# Side-chain swaps in a minibinder against a DUF86 protein

The starting design is a 72-residue minibinder that lays two helices and their connecting loop against a largely helical site on its target, a DUF86 domain-containing protein from Actinomycetes. All structures and binding effects here are predicted by computation, not measured.

Target: MQRELLLIREMIDAATRIREVVGDLDADSLRADTLRLDSVLWNFTVLGEAASQIPDEVKERHPSVGWAQPTRLRNRIVRGYWSADVDILHAAAARDLPKLIDQLSAVLATYETGCGF

Starting design: SLEERRLYDRLRNFAIKLVQLAERGSSISDDELISSMTEGFMEEVGLSEDEATAIAREIHEEALREVERRRQ

Computed backbone of the complex, before any changes:
């Protein structure tokens, strides 16, 4: 199995877990729930690390995918775990992750068809 | 204090996970991990840089031992 396909799957899985953990919580509720917050922080870290390992060639073939944002957010988390802005995390989960999941799923579909979109 | 213990536990657990991720080829270096934890103890607990660094290195060493134990 190609490594980039595994990385893309890991990104989808991490993003999906974030969406599930956040659920319908607002930012204040997430901030107060340290178990859920720690899960969100960890999965954003996994997501961003996987994105950072995607080869530049793959990113260039799929420029509509927001590859850089997950890595930037992961860097902020690692460098300031205790000061992570929960409002930013919540907004990313609610607004950015659904689009990212759709974009990555479309990329995976091109490999399954062998079409090479 | 209880707040300090809770922060320590969260940092320790996160550090273990980050070391596990680093074994898979993470871009995060040991120095970055130690610096990040050091800043956390200075900012949130009020420790001196020397105290915070010592605790951060101790946590990092514990995380490395835990990763090695789990690998076996």
């Amino acid at each position: 199995m190609q490594r980039e396909l595994l990385l893309i799957r890991e990104m989808i899985d991490a993003a999906t877990r974030i969406r599930e953990v956040v659920g319908d919580l607002d930012a204040d509720s997430l901030r107060a729930d340290t178990l859920r917050l720690d899960s969100v922080l960890w999965n954003f870290t996994v997501l961003g690390e996987a994105a950072s390992q995607i080869p530049d060639e793959v990113k260039e073939r799929h420029p509509s995918v927001g590859w850089a944002q997950p890595t930037r957010l992961r860097n902020r988390i690692v460098r300031g775990y205790w000061s992570a802005d929960v409002d930013i995390l919540h907004a990313a989960a609610a607004r950015d992750l659904p689009k990212l999941i759709d974009q990555l799923s479309a990329v995976l579909a091109t490999y399954e068809t062998g079409c090479g979109f | 204090s209880l707040e300090e213990r809770r922060l320590y536990d969260r940092l320790r657990n996160f550090a273990i996970k980050l070391v596990q991720l680093a074994e898979r080829g993470s871009s995060i270096s040991d120095d970055e991990l130690i610096s990040s934890m050091t800043e956390g103890f200075m900012e949130e607990v009020g420790l001196s840089e020397d105290e915070a660094t010592a605790i951060a290195r101790e946590i990092h060493e514990e995380a490395l031992r835990e990763v090695e134990r789990r690998r076996q």

Helix 1 packs against the target's W42, V78, Y81 and W82, the loop hydrogen-bonds to its E49 and R74, and helix 2 meets its R79 and W82. Each round modifies the reference, meaning the best design so far. Swapped positions always belong to the binder.

## Round 1

The swaps are R to W at position 10, L to F at 18 and G to N at 40. R10 forms a salt bridge with target D38, L18 packs against target V78, and G40 grazes target W82. With these in place, the binder is predicted to underperform the reference. Its placement becomes uncertain; losing the salt bridge may contribute.

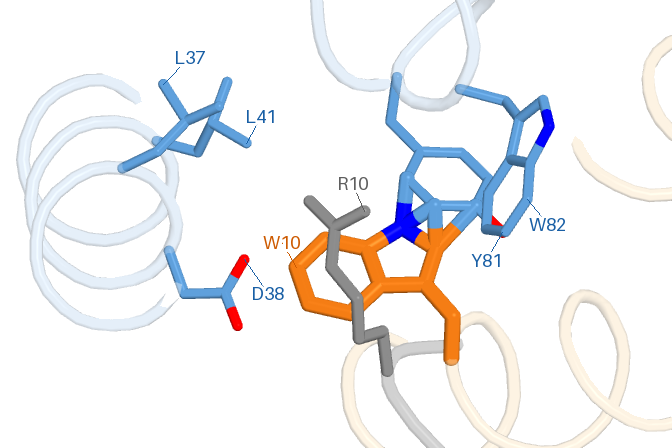
R to W at 10 near target D38, with the old side chain gray, the new orange and target residues blue. The close-ups each come from a single predicted structure, whose polar contacts are dashed; the text goes by what most predictions agree on, which may be fewer bonds.

## Round 2

G to Q at position 25 and S to A at 26 alter the loop, alongside E to L at 32. G25 brushes target E49 and Q53, S26 hydrogen-bonds to E49 and R74, and E32 pairs with R79. The predicted interaction is weaker, with no reliable pose. Alanine and leucine cannot reproduce those polar side-chain contacts, a plausible cost.

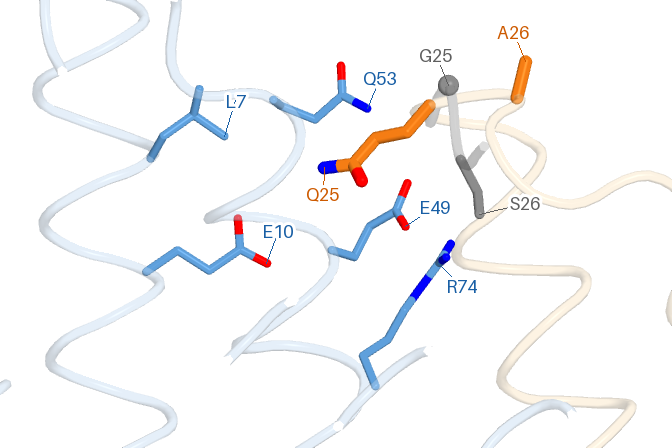
G to Q at 25 and S to A at 26, with target E49, Q53 and R74.

## Round 3

L to M at position 11 replaces a helix 1 residue resting on target W82. Modelled binding is essentially unaltered, and the reference stays. Methionine packs on the same ring, suggesting that either hydrophobic side chain serves.

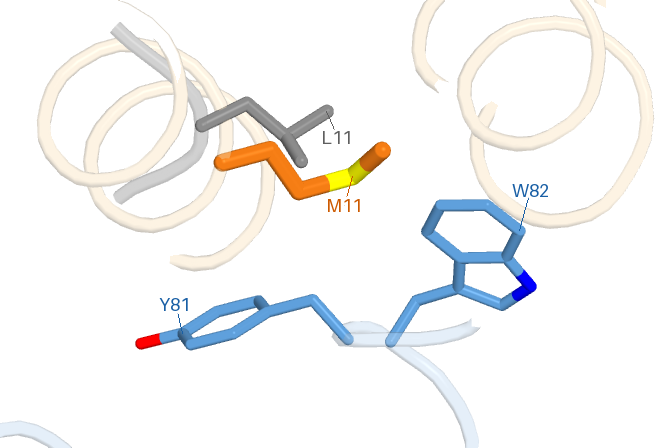
L to M at 11, with target Y81 and W82.

## Round 4

This round combines F to M at position 14, K to S at 17 and S to L at 26. F14 and K17 pack on target W42, F14 also meets Y81, and S26 bonds to E49 and R74. Predicted binding is lower. No dependable pose emerges, perhaps because aromatic packing and hydrogen bonds are disturbed together.

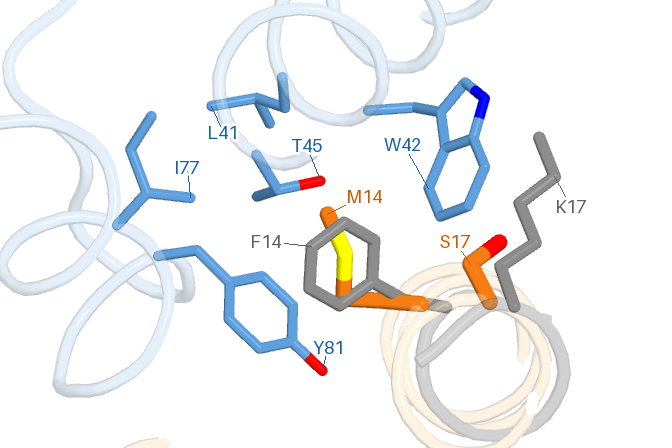
F to M at 14 and K to S at 17, with target W42 and Y81.

## Round 5

L to F at position 7, which has no steady contact, joins F to A at 14 and S to D at 26, whose original residues meet target W42 and Y81, and E49 and R74, respectively. The variant is expected to trail the reference. Its pose is unresolved; alanine could leave a cavity, and aspartate could repel target E49.

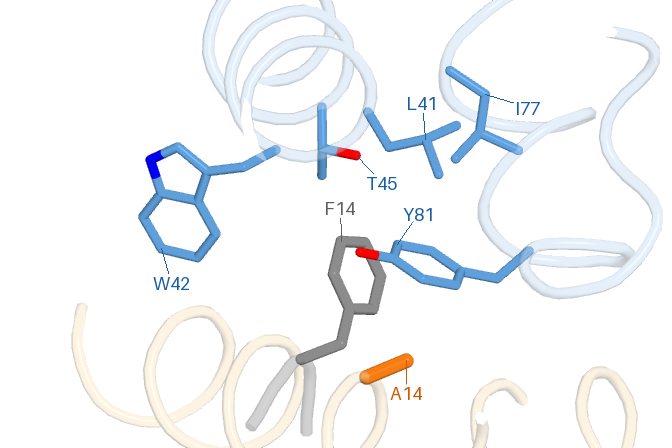
F to A at 14, with target W42 and Y81.

## Round 6

The swaps are F to W at position 14, L to D at 21 and S to D at 26. F14 and L21 share target W42, while L21 and S26 share target E49. The computed interaction weakens and the pose is uncertain. New carboxylates near E49 are plausible liabilities, so tryptophan cannot be judged separately.

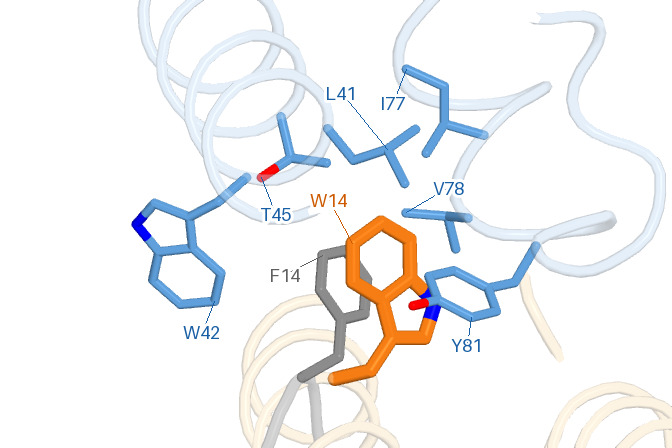
F to W at 14, with target W42, I77 and Y81.

## Round 7

F to L at position 14 and K to A at 17 shrink residues lying on target W42, while S to T at 27 changes a hydrogen-bond partner of target R74. The model reports impaired binding. It finds no convincing placement, possibly because less of W42 is covered.

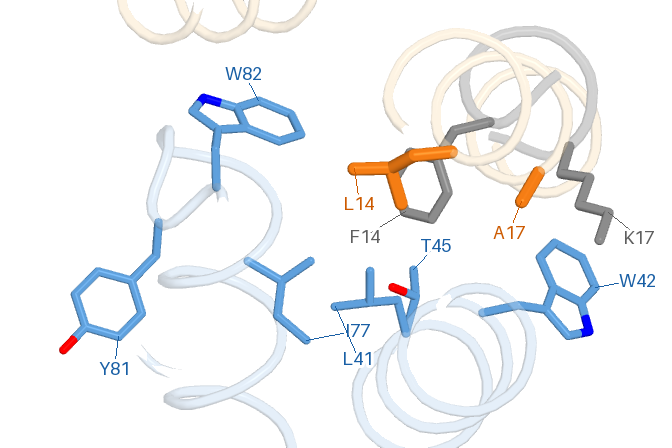
F to L at 14 and K to A at 17, with target W42 and Y81.

## Round 8

F to V at position 14 is the only swap, removing the ring that contacts target W42 and Y81. Predicted binding drops, and the pose is lost. This isolated change suggests that short, branched valine cannot fill the space phenylalanine occupies.

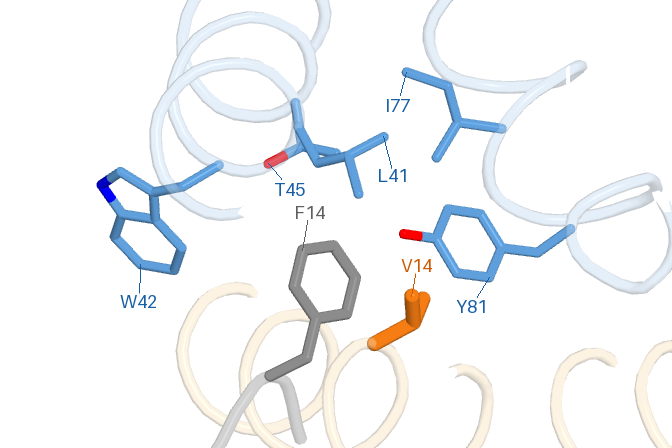
F to V at 14, with target W42 and Y81.

## Round 9

K to W at position 17 replaces a lysine lying against target W42. The binder is predicted to fall behind the reference. No pose is well supported; a rigid indole may fit poorly where a slender, flexible chain can adapt.

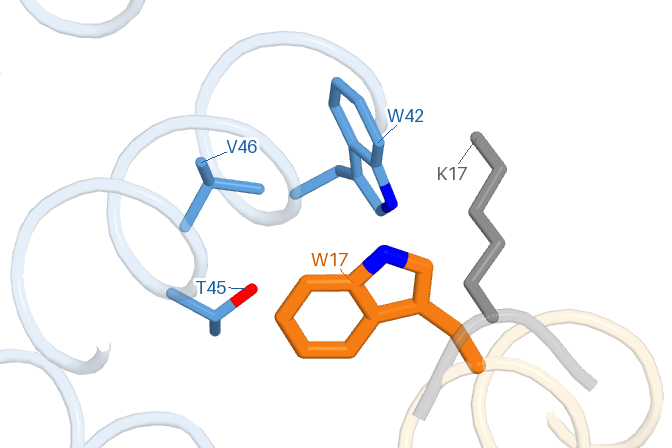
K to W at 17, with target W42, T45 and V46.

## Round 10

L to V at position 21 accompanies R to Q at 24 and G to N at 25. L21 packs on target W42 and E49, R24 forms a salt bridge with target E10, and G25 skims E49 and Q53. The modelled interaction is weaker, with placement in doubt. Shorter reach at 21 or the missing charge at 24 could be responsible.

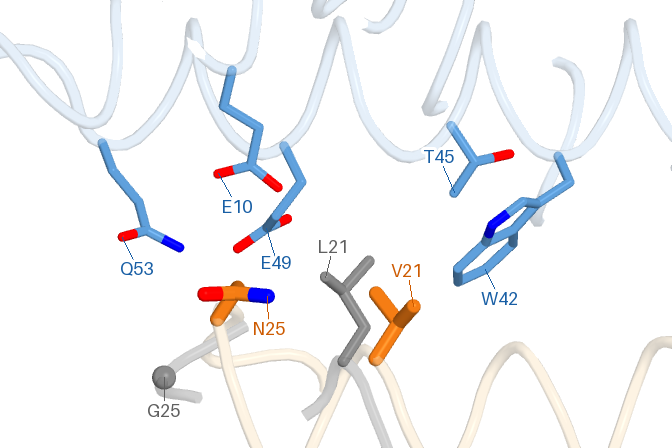
L to V at 21 and G to N at 25, overlaid on the earlier design's pose, with target W42, E49 and Q53.

## Round 11

L to M at position 11 returns, with L to M at 21 and E to K at 44. L11 and E44 rest on target W82, and L21 on W42 and E49. The model predicts improved binding, and this variant becomes the reference.

M11 keeps its contact, K44 only grazes W82, and M21 extends its packing to target T45 and V46. Methionine's longer, flexible chain may suit that patch. Since M11 alone was neutral, M21 is a likely contributor, though its effect is not separated from K44's.

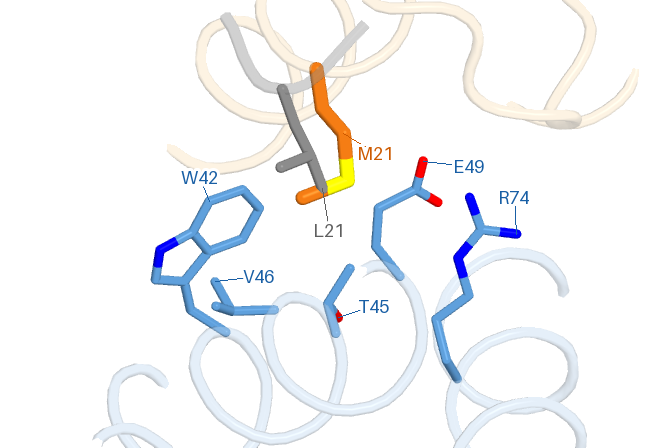
L to M at 21, with target W42, T45, V46 and E49.

## Round 12

The swaps are F to Q at position 14, L to F at 18 and S to D at 26. The outgoing residues contact target W42 and Y81, V78, and R74, respectively. Predicted binding is far lower, without a credible pose. Placing polar glutamine among aromatic rings may be part of the cost.

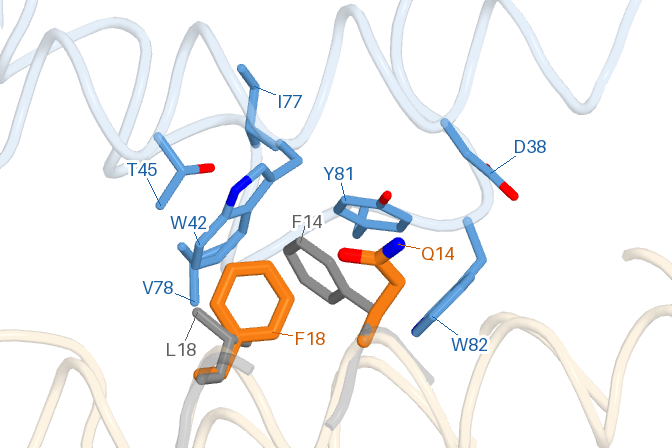
F to Q at 14 and L to F at 18, with target W42, V78 and Y81.

## Round 13

L to S at position 7, L to F at 18 and M to Q at 21 all alter helix 1. L7 now rests on target W82, L18 on V78, and M21 on the W42 patch. The variant is expected to underperform the reference. Its position is unsettled, plausibly because polar groups replace hydrophobic packing.

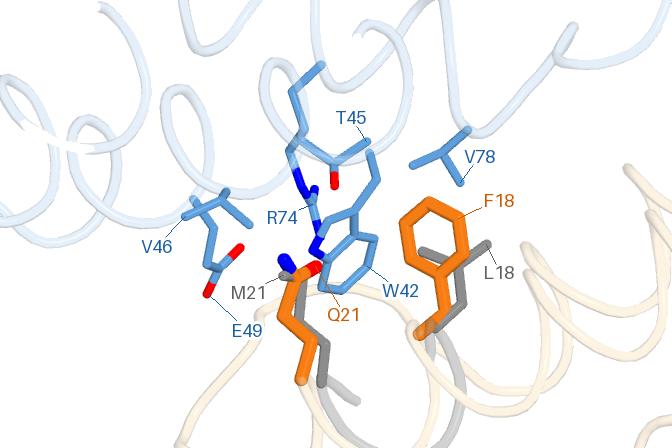
M to Q at 21 and L to F at 18, with target W42, V46 and V78.

## Round 14

M to Y at position 11, M to K at 21 and S to R at 26 replace contacts with target W82, the W42 patch and R74, respectively. The predicted interaction is much weaker, and no pose is trustworthy. Lysine may be too polar for the patch, and arginine may repel R74.

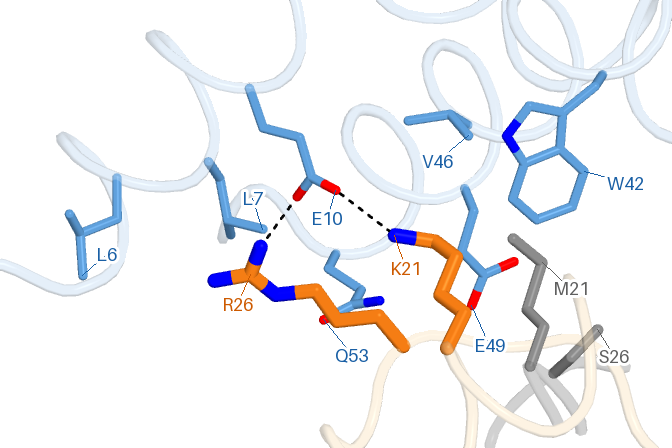
M to K at 21 and S to R at 26, with target W42, V46 and E49.

## Round 15

R to Y at position 6 joins M to N at 21 and G to K at 25. R6 has no steady contact, M21 covers the target's W42 patch, and G25 brushes its E49. Computed binding is impaired and the pose indeterminate. Short, polar asparagine probably cannot replace methionine's packing.

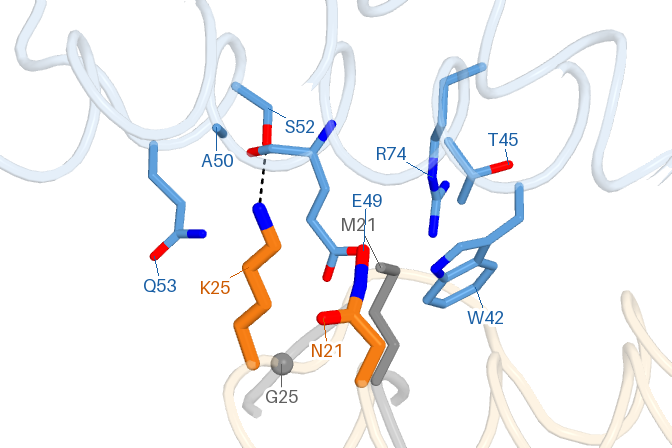
M to N at 21 and G to K at 25, with target W42, E49 and Q53.

## Round 16

S to D at position 27 changes a loop residue hydrogen-bonded to target R74. Predicted binding is far higher, making this the new reference.

D27 bonds to R74 through the backbone. Elsewhere, binder F14 gains packing on target L41, binder S26 regains its bond to target E49, and binder E43 bonds to target S83. Negative charge near R74 may help seat the loop and the adjoining helices, although no salt bridge appears.

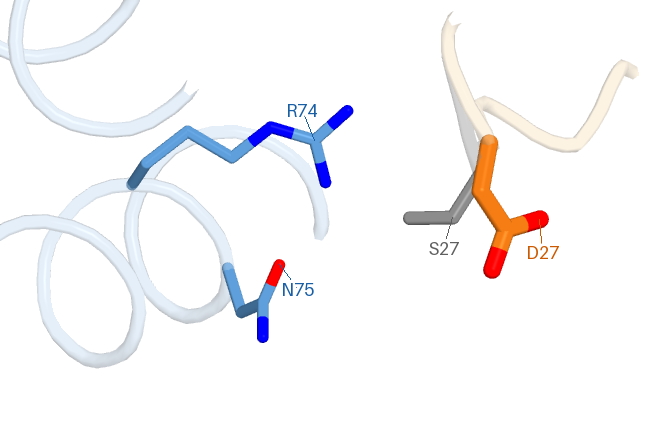
S to D at 27, with target R74 and N75.

## Round 17

Y to R at position 8 and V to I at 19 alter helix 1, and V to M at 45 alters helix 2. None of the original residues steadily touches the target. The binder is predicted to outbind the reference, and all these swaps are kept. The new residues also lack steady contacts, so contacts do not explain the gain.

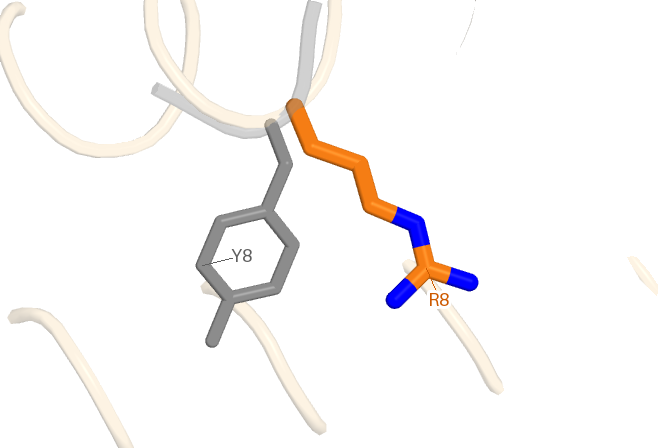
Y to R at 8, with no target residue close enough to draw.

## What the target favors

The best design combines the swaps from rounds 11, 16 and 17. Its interface is modelled with confidence, and its predicted binding is far better than the starting design's.

Final design: SLEERRLRDRMRNFAIKLIQMAERGSDISDDELISSMTEGFMEKMGLSEDEATAIAREIHEEALREVERRRQ

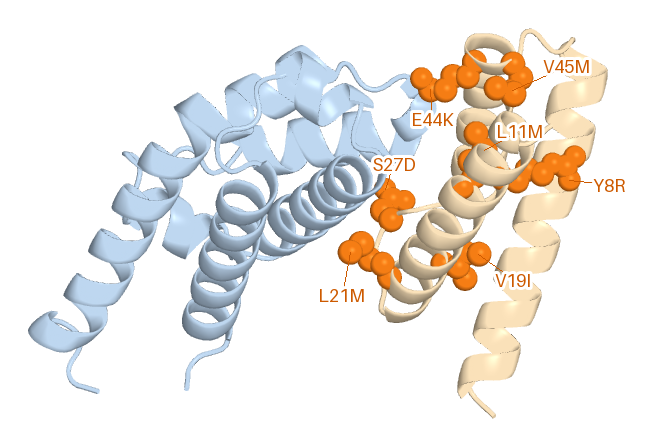
The final complex, with the target pale blue, the binder pale orange and side chains differing from the start as orange spheres.

The predictions favor hydrophobic coverage of target W42, Y81 and W82. On the binder, that means phenylalanine at 14, flexible lysine at 17, leucine at 18, methionine at 21, and leucine or methionine at 11, with L7 and K44 also resting on W82.

Around this core, they favor aspartate at 27, the clearest isolated gain, even though its bond to target R74 does not persist in the final model. Binder R10, S26, E32 and E43 supply polar contacts to target D38, E49, R79 and S83, respectively.

The predictions argue most directly against valine at 14 and tryptophan at 17. Polar or shorter residues at 21, phenylalanine at 18 and replacements for S26 also look unfavorable, but were tested only alongside other swaps.